# Mutating an antibody Fv against a PadR family regulator

The starting design is an antibody Fv directed at a PadR family transcriptional regulator from Nonomuraea. The structures and effects described here come from computer prediction, and real binding may differ.

Target sequence: MARGNQALSRFTDVALLVLISLAEGQKHGYRMIGDIEEFSGTSLEPGTLYGALMRLEEDGLIEAVQSVERHSPYRITETGRDALREQLGMLRRIEQAGVSRVV

Starting design: VH: QVQLVESGGGVVQPGRSLRLSCAASGFTLSSYTMHWVRQTTGKGLEWVAIILKLGNNKYYADSVKGRLTISRDNSKNTLYLQMNSLRVEDTALYYCARNIRGPGRFINALDIWGQGTMVTVSS VL: DIQMTQSPSTLSASVGDRVTITCRASQSIDDDLAWYQQKPGKAPNLLIYKASTLQSGVPSRFSGSGSGTEFTLTISSLQPDDFATYYCQQGVSPPTFGQGTRVEIK

Structure prediction before any mutation:
């Protein structure tokens, strides 16, 4: 049975992927890249990741965790979790509509 | 039957280079994120480098940045550590290690280790 | 770096004893902690990951618990094969390891 469209996966919102990764637990950027590769097959460049992190932090969806390290891990905020749940709900409705029409 | 075997260690003077090899058998190397970790009696276990599964991203400990390079050759199922500008503090037993694979998630834990290859840097 | 501190450094025990080893992180690492066993002349062997998940093939007498900054490895009934050095490792950032706990025969 053929897998889904790989070209479509290339356009997956990086911010969504970051929120999914951080919903499991706080982590450094390189760990997010590794995690995103595992669940999505998308290989992110560090610059693309940090651009998304800056925007998500500015919007209050994630925050840097204070630590003894120069570069802190990030964690998802409650606002970020709410945003993620809403987006996943929308994606679930989109998937259900698509599956019912493609079969 | 899954195995990692390191080679290429030896005794060298400071400032010299070595290339370590790690031959994988019983699994496909490119299906896993891979690490180098070193061990000394003074500092214990110290992570050195990682190459992510897809091969595009590599990361290094601050103590080795710019001097050590991780790479792999998928056709030979072999991981490498190129070690340049070696220092006395790089003296250690070097392990390659495989990152455990969880379905759809990255777990930072090392499930398969080689037996190590010794690098001694001394004048 | 996130420092990982183990206690005790050395522990003497008899076969059949319950053994507990503690690992403390310098900041919260949630549950992103692994435990390893190492015997002399051998590479480390993964016992537990994500604080409490037992690696395949590891005997059920091993268990892990904890979250945040404090974690324990417990061996419910020590066996001859368990005399070794044990290490914890955080996985939130670039990995760092505890200094080890050596479990010796009493």
């Amino acid at each position: 049975m053929a897998r889904g469209n790989q070209a479509l996966s290339r356009f997956t919102d990086v911010a969504l992927l970051v929120l999914i990764s951080l919903a499991e637990g706080q982590k450094h950027g390189y760990r997010m890249i590794g995690d995103i590769e595992e669940f999505s097959g998308t290989s992110l460049e560090p610059g693309t990741l940090y651009g998304a992190l800056m925007r998500l932090e500015e919007d209050g969806l994630i925050e840097a965790v204070q630590s003894v390290e120069r570069h802190s891990p990030y964690r998802i905020t409650e606002t970020g979790r709410d945003a993620l749940r809403e987006q996943l709900g929308m994606l679930r409705r989109i998937e259900q509509a698509g599956v019912s029409r493609v079969v | 039957q899954v195995q990692l075997v390191e080679s290429g260690g030896g005794v060298v003077q400071p400032g010299r280079s070595l290339r370590l090899s790690c031959a994988a058998s019983g699994f496909t190397l490119s299906s896993y994120t891979m690490h180098w970790v070193r061990q000394t009696t003074g500092k214990g276990l110290e992570w050195v480098a990682i190459i992510l599964k897809l091969g595009n991203n590599k990361y290094y400990a601050d103590s080795v940045k710019g001097r050590l390079t991780i790479s792999r050759d998928n056709s030979k199922n072999t991981l490498y550590l190129q070690m340049n500008s070696l220092r006395v503090e790089d003296t250690a037993l070097y392990y390659c290690a495989r990152n455990i694979r969880g379905p759809g998630r990255f777990i930072n834990a090392l499930d398969i280790w080689g037996q190590g290859t010794m690098v001694t840097v001394s004048s | 770096d996130i420092q990982m501190t183990q206690s005790p450094s050395t522990l003497s025990a008899s076969v059949g004893d319950r053994v507990t080893i503690t690992c403390r992180a310098s900041q919260s690492i949630d549950d992103d902690l692994a435990w390893y066993q190492q015997k002399p002349g051998k590479a480390p062997n993964l016992l537990i990951y994500k604080a409490s998940t037992l690696q395949s093939g590891v005997p059920s007498r091993f268990s892990g618990s904890g979250s945040g900054t404090e974690f324990t490895l417990t061996i419910s009934s020590l066996q001859p094969d368990d005399f070794a050095t044990y290490y914890c490792q955080q996985g939130v950032s670039p990995p760092t390891f505890g200094q080890g706990t050596r479990v010796e025969i009493k």

Residues are numbered sequentially along each chain. Binder residues are marked VH or VL, and unmarked ones belong to the target.

The Fv sits across a helical stretch running from Tyr30 to Glu38 and reaches the loops on either side. CDR-H2 lies against Ile33, Gly34 and Glu37, while CDR-H3 covers Arg31 and Asp35. CDR-L3 meets His28 and Tyr30, and VL Asp32 forms a salt bridge with Arg31. Each mutant is compared with its parent, the best design so far.

## VH Gly104→Tyr/VL Pro94→Asn

VH Gly104 only grazes Asp35, Glu38 and Phe39, while VL Pro94 rests on His28 and Tyr30. How would you describe the predicted impact of this pair on binding?

Negligible, most likely. The new tyrosine lies against Phe39, but the asparagine hardly reaches Tyr30. A gain may offset a loss, or neither may matter much.

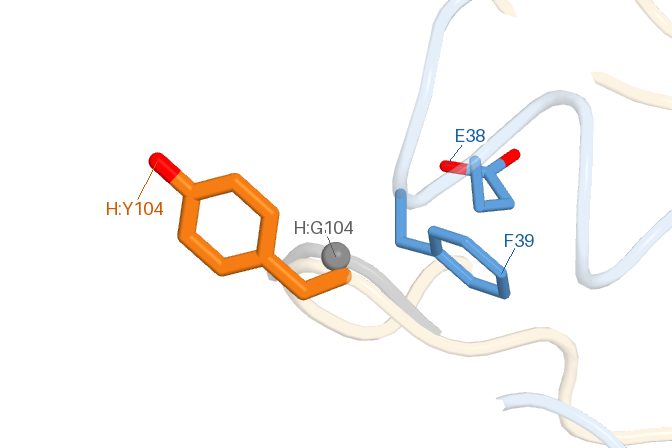
VH Gly104→Tyr beside Glu38 and Phe39, with the old side chain gray, the new one orange and target residues blue. The close-ups each come from a single predicted structure, whose polar contacts are dashed; some don't hold up in repeat predictions, and the text doesn't count them.

## VL Gly91→Ser/VL Ser93→Asn

The backbone of VL Gly91 hydrogen-bonds to Arg31. VL Ser93 touches His28 and bonds to Tyr30 and Glu69. If we introduce both mutations, does predicted binding go down?

Yes, it drops sharply, and the Fv no longer has a reliable placement. Perhaps position 91 has no room for a side chain, but either mutation could be responsible.

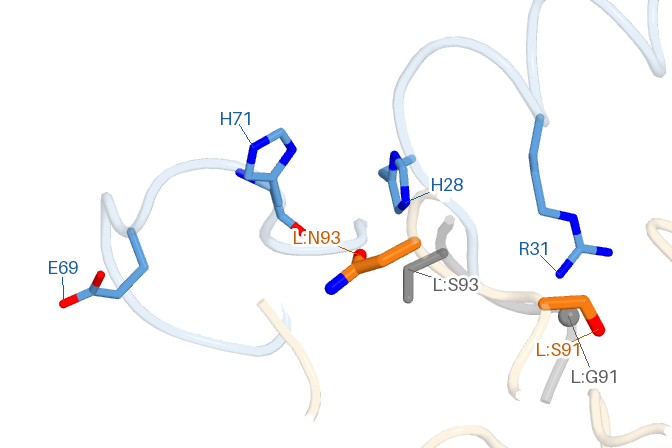
VL Gly91→Ser/VL Ser93→Asn near His28, Arg31, Glu69 and His71.

## VH Arg105→Thr

VH Arg105 forms a salt bridge with Glu24. Is the threonine mutant expected to be a poorer binder than the parent?

No, an equivalent one. Threonine gives up the bridge and only brushes Asp35 and Glu38. The charge pair apparently adds little, as is common where water competes for the charges.

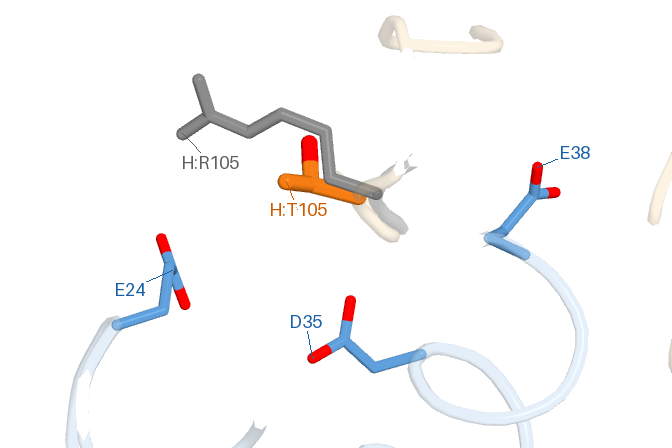
VH Arg105→Thr with Glu24, Asp35 and Glu38.

## VH Gly104→Val

VH Gly104 sits just within reach of Asp35, Glu38 and Phe39. Does valine here loosen the modelled hold on the target?

Yes, greatly, and no convincing bound arrangement emerges. Size alone is an unlikely cause, since the tyrosine-containing mutant fared like the parent. Valine branches right next to the backbone, which may prevent the loop from taking its shape.

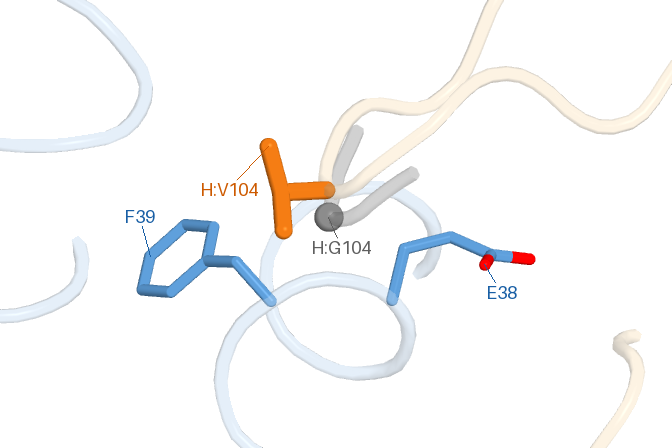
VH Gly104→Val near Glu38 and Phe39.

## VH Asn56→Ala/VH Gly104→Ser

VH Asn56 hydrogen-bonds to Ser43, and VH Gly104 again offers only glancing contact. Does this pair leave predicted binding intact?

Yes, essentially untouched. Alanine loses the bond to Ser43, while the new serine settles against Phe39. That bond looks dispensable, and tolerance of an unbranched serine fits the idea that valine's shape is the trouble.

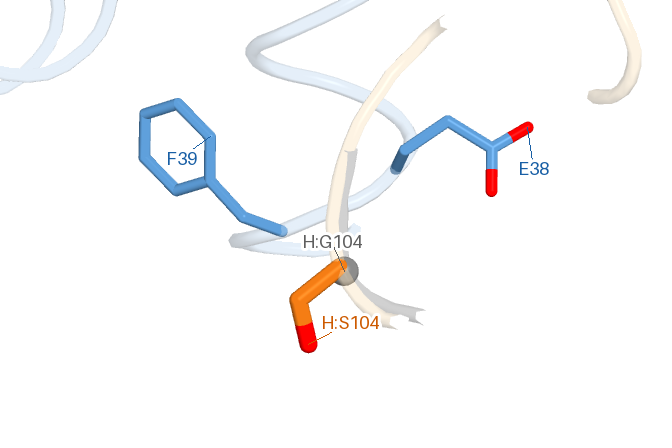
VH Gly104→Ser next to Glu38 and Phe39.

## VL Pro94→Leu

VL Pro94 lies against the rings of His28 and Tyr30. Is leucine likely to strengthen binding?

No, it is probably neutral. Leucine keeps the Tyr30 contact but leaves His28, and VL Ser93 loses its bond to Glu69. Proline's rigidity does not seem essential here.

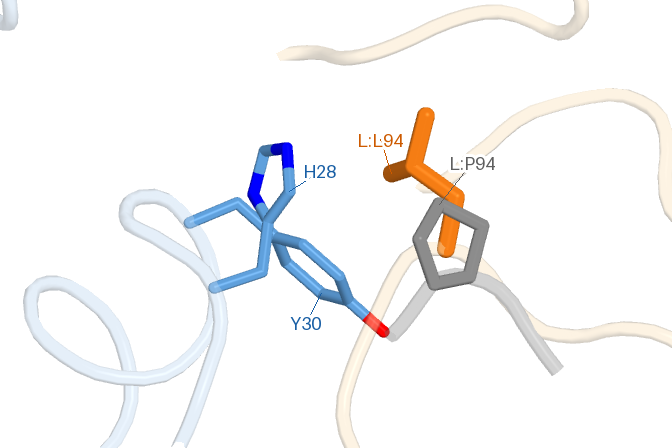
VL Pro94→Leu with His28 and Tyr30.

## VH Leu52→Phe/VH Asn108→Asp

VH Leu52 covers Ile33, Gly34 and Glu37. VH Asn108 hydrogen-bonds to Tyr30 and leans on Arg31. What impact would you expect on binding?

A positive one, most likely, and this mutant becomes the parent. Phenylalanine trades Glu37 for Tyr30 while staying on Ile33 and Gly34, and aspartate keeps the asparagine's contacts. A flat ring may suit the helix surface that glycine leaves open, and a negative charge may suit Arg31, but the two effects cannot be separated.

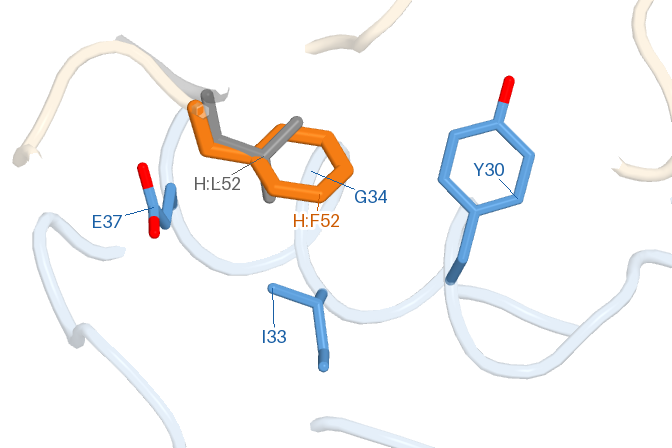
VH Leu52→Phe among Tyr30, Ile33, Gly34 and Glu37.

## VH Lys53→Arg/VH Asp108→Phe

VH Lys53 pairs with Glu38, while VH Asp108 bonds to Tyr30 and touches Arg31. If we swap both, does binding fall in the prediction?

No, it holds steady. Arginine keeps the salt bridge and adds a bond to the Glu37 backbone. Phenylalanine lies on Tyr30 and Arg31, and this packing or the arginine may make up for the lost hydrogen bond.

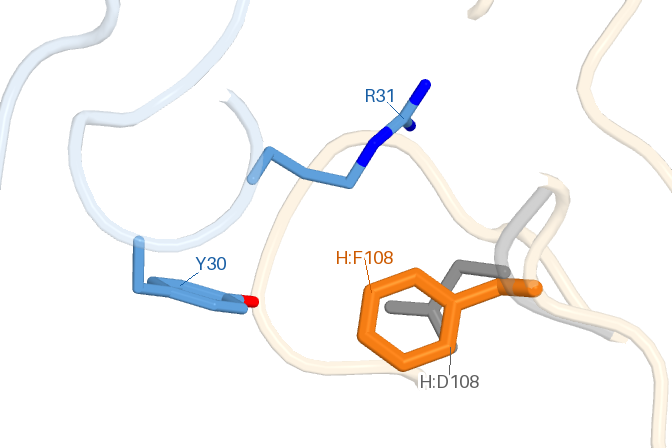
VH Asp108→Phe beside Tyr30 and Arg31.

## VH Lys53→His/VH Leu54→Lys

VH Lys53 supplies the bridge to Glu38. VH Leu54 nestles against Glu37, Gly41 and Ser43, with its backbone bonded to Glu37. Is this mutant a poorer predicted binder than the parent?

Yes, a poorer binder. Histidine scarcely reaches Glu38, the new lysine lacks the backbone bond, and both it and VH Asn56 lose Ser43. Although salt bridges appear elsewhere, CDR-H2 seems less well seated, through either mutation or both.

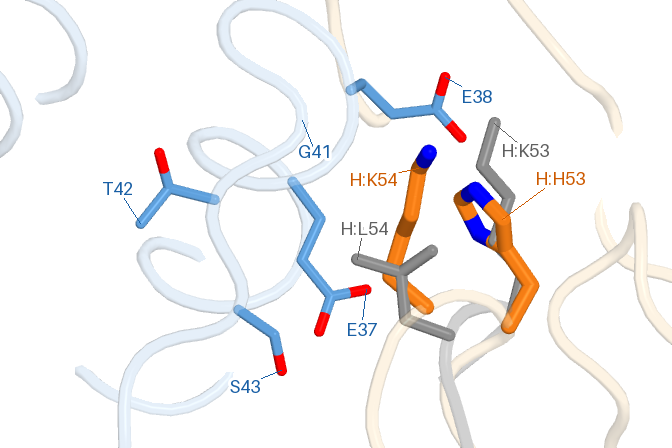
VH Lys53→His/VH Leu54→Lys facing Glu37, Glu38, Gly41, Thr42 and Ser43.

## VH Phe106→Leu

VH Phe106 spreads over Arg31, Gly34 and Asp35, and its backbone bonds to Arg31 and Asp35. Does leucine reduce how well the Fv is expected to hold on?

No, the modelled hold is unaffected. Leucine stays on Gly34 and Asp35 and shifts from Arg31 toward Glu38. Meanwhile, VH Asp108 gives up its Tyr30 bond and replaces VL Asp32 as the salt-bridge partner of Arg31. A nonaromatic hydrophobic group evidently serves here too.

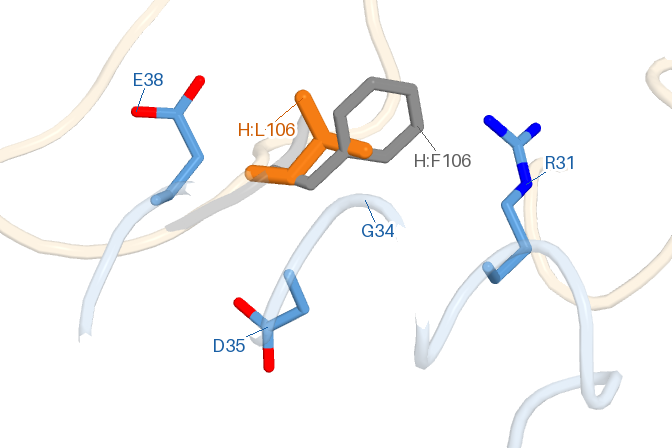
VH Phe106→Leu with Arg31, Gly34, Asp35 and Glu38.

## VH Asp108→Ile

VH Asp108 offers Tyr30 a hydrogen bond and rests against Arg31. Does isoleucine leave computed binding intact?

No, it impairs it. Isoleucine touches Tyr30 without bonding to it and loses Arg31, while CDR-H2 slips off Ser43. The phenylalanine tried here, alongside another mutation, also lacked the bond but covered both residues. Isoleucine may offer neither the polar group nor the broad face that could work here.

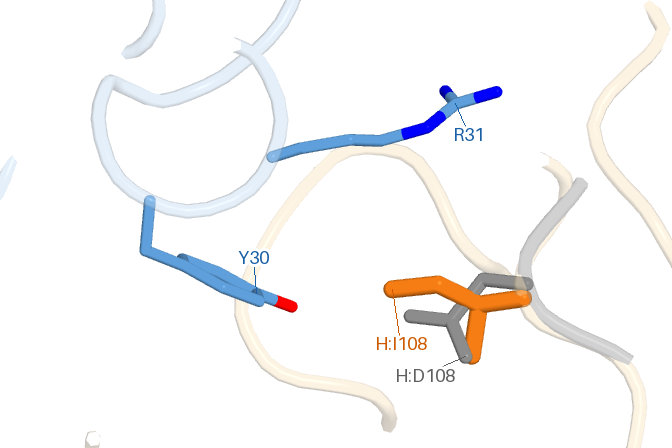
VH Asp108→Ile near Tyr30 and Arg31.

## VL Val92→Phe

VL Val92 touches Pro73 and shares a backbone hydrogen bond with His28. Is phenylalanine likely to strengthen binding?

Yes, likely, and the mutation is carried into the new parent. The backbone bond disappears, but the ring packs against Gln26, His28 and Pro73 together. It probably fills the space between these target loops more fully than valine can.

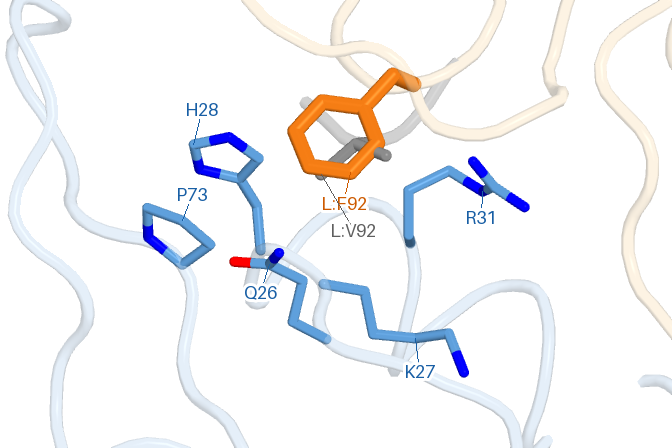
VL Val92→Phe among Gln26, Lys27, His28, Arg31 and Pro73.

## VH Asp108→Asn/VL Pro94→Phe

Both old residues meet Tyr30, VH Asp108 through a hydrogen bond and VL Pro94 through packing. How would you describe the pair's predicted impact?

Positive, most likely, so this mutant takes over as parent. Each new residue keeps its predecessor's role at Tyr30. Nearby, the backbones of VL Phe92 and VL Ser93 gain bonds to Arg31 and Tyr30, respectively. CDR-L3 may be better seated, though neither mutation can claim the credit alone.

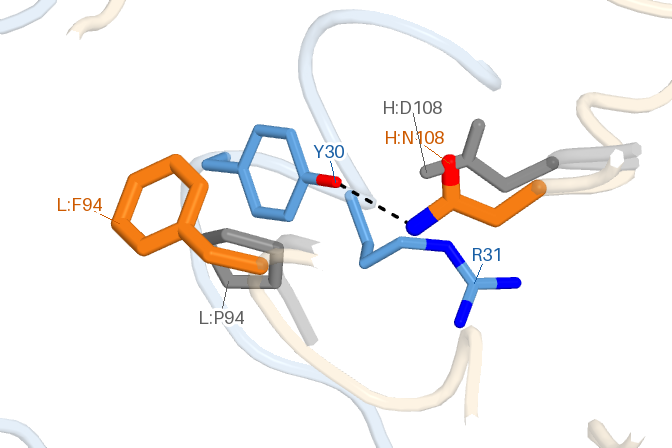
VH Asp108→Asn/VL Pro94→Phe with Tyr30 and Arg31.

## VL Phe92→Val

VL Phe92 lies against Gln26, His28 and Pro73, with its backbone bonded to Arg31. If we put valine back, does predicted binding go down?

Yes, it drops steeply. Valine touches Gln26 and Lys27 and regains the backbone bond with His28, but it loses the packing on His28 and Pro73 and the bond to Arg31. With the earlier forward change, this strongly suggests that the larger ring matters.

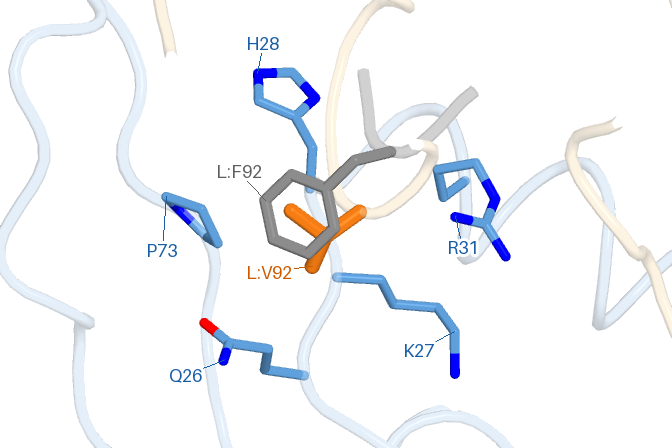
VL Phe92→Val near Gln26, Lys27, His28, Arg31 and Pro73.

## VH Gly102→His

VH Gly102 makes only faint contact with Glu38. Is the histidine mutant expected to bind more poorly than the parent?

No, about equally. Histidine is just as distant from the target, so this position probably lies outside the working interface.

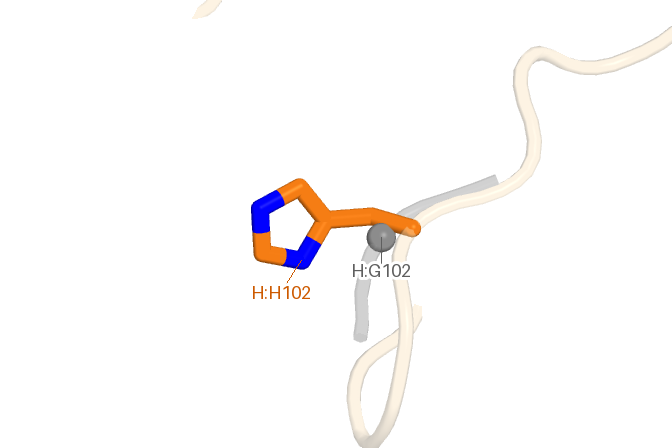
VH Gly102→His, with no target residue close enough to be drawn.

## VL Ser93→Tyr

VL Ser93 touches His28 and hydrogen-bonds to Glu69 and, through its backbone, to Tyr30. Does tyrosine weaken the modelled hold?

No, it stays much the same. Tyrosine keeps the His28 contact and loses the bonds, which therefore seem expendable. This hints, without proving it, that VL Gly91→Ser caused the earlier setback.

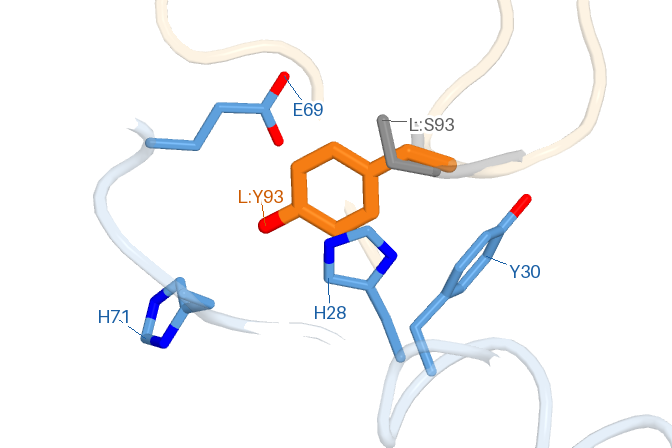
VL Ser93→Tyr with His28, Tyr30, Glu69 and His71.

## What the predictions favor

The best design carries VH Leu52→Phe/VL Val92→Phe/VL Pro94→Phe, with VH Asn108 restored. It is predicted to bind far better than the starting design, although confidence in its modelled interface is only moderate.

Final design: VH: QVQLVESGGGVVQPGRSLRLSCAASGFTLSSYTMHWVRQTTGKGLEWVAIIFKLGNNKYYADSVKGRLTISRDNSKNTLYLQMNSLRVEDTALYYCARNIRGPGRFINALDIWGQGTMVTVSS VL: DIQMTQSPSTLSASVGDRVTITCRASQSIDDDLAWYQQKPGKAPNLLIYKASTLQSGVPSRFSGSGSGTEFTLTISSLQPDDFATYYCQQGFSFPTFGQGTRVEIK

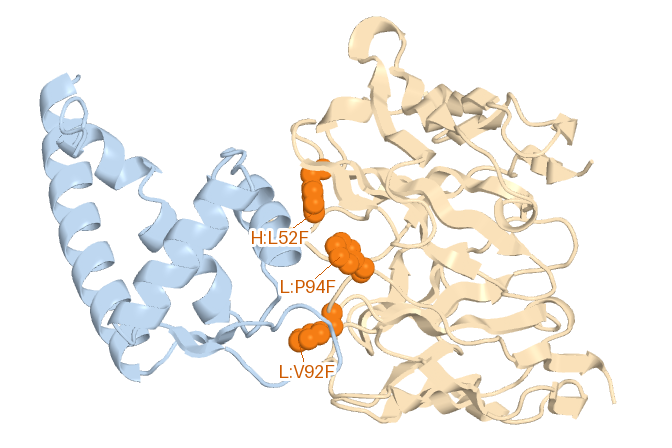
The whole final complex, with the target pale blue, the binder pale orange and side chains that differ from the start as orange spheres.

The predictions favor aromatic packing around the start of the target's helix and the neighboring loops. The clearest case is VL Phe92, against Gln26, His28 and Pro73. VH Phe52, over Tyr30, Ile33 and Gly34, and VL Phe94, on Tyr30, fit the same theme, though each arrived with a partner mutation.

Around that core, they favor asparagine or aspartate at VH 108, facing Tyr30, and phenylalanine or leucine at VH 106. Along the acidic side of the helix, they support a long positive side chain at VH 53 for Glu38, with VH Leu54 against Glu37. The salt bridge to Glu24 and the hydrogen bonds to Ser43 and Glu69 appear optional.

They count against valine at VL 92 or VH 104, isoleucine at VH 108, and the combinations VH Lys53→His/VH Leu54→Lys and VL Gly91→Ser/VL Ser93→Asn. Keeping glycine at VL 91, beside Arg31, is the cautious choice.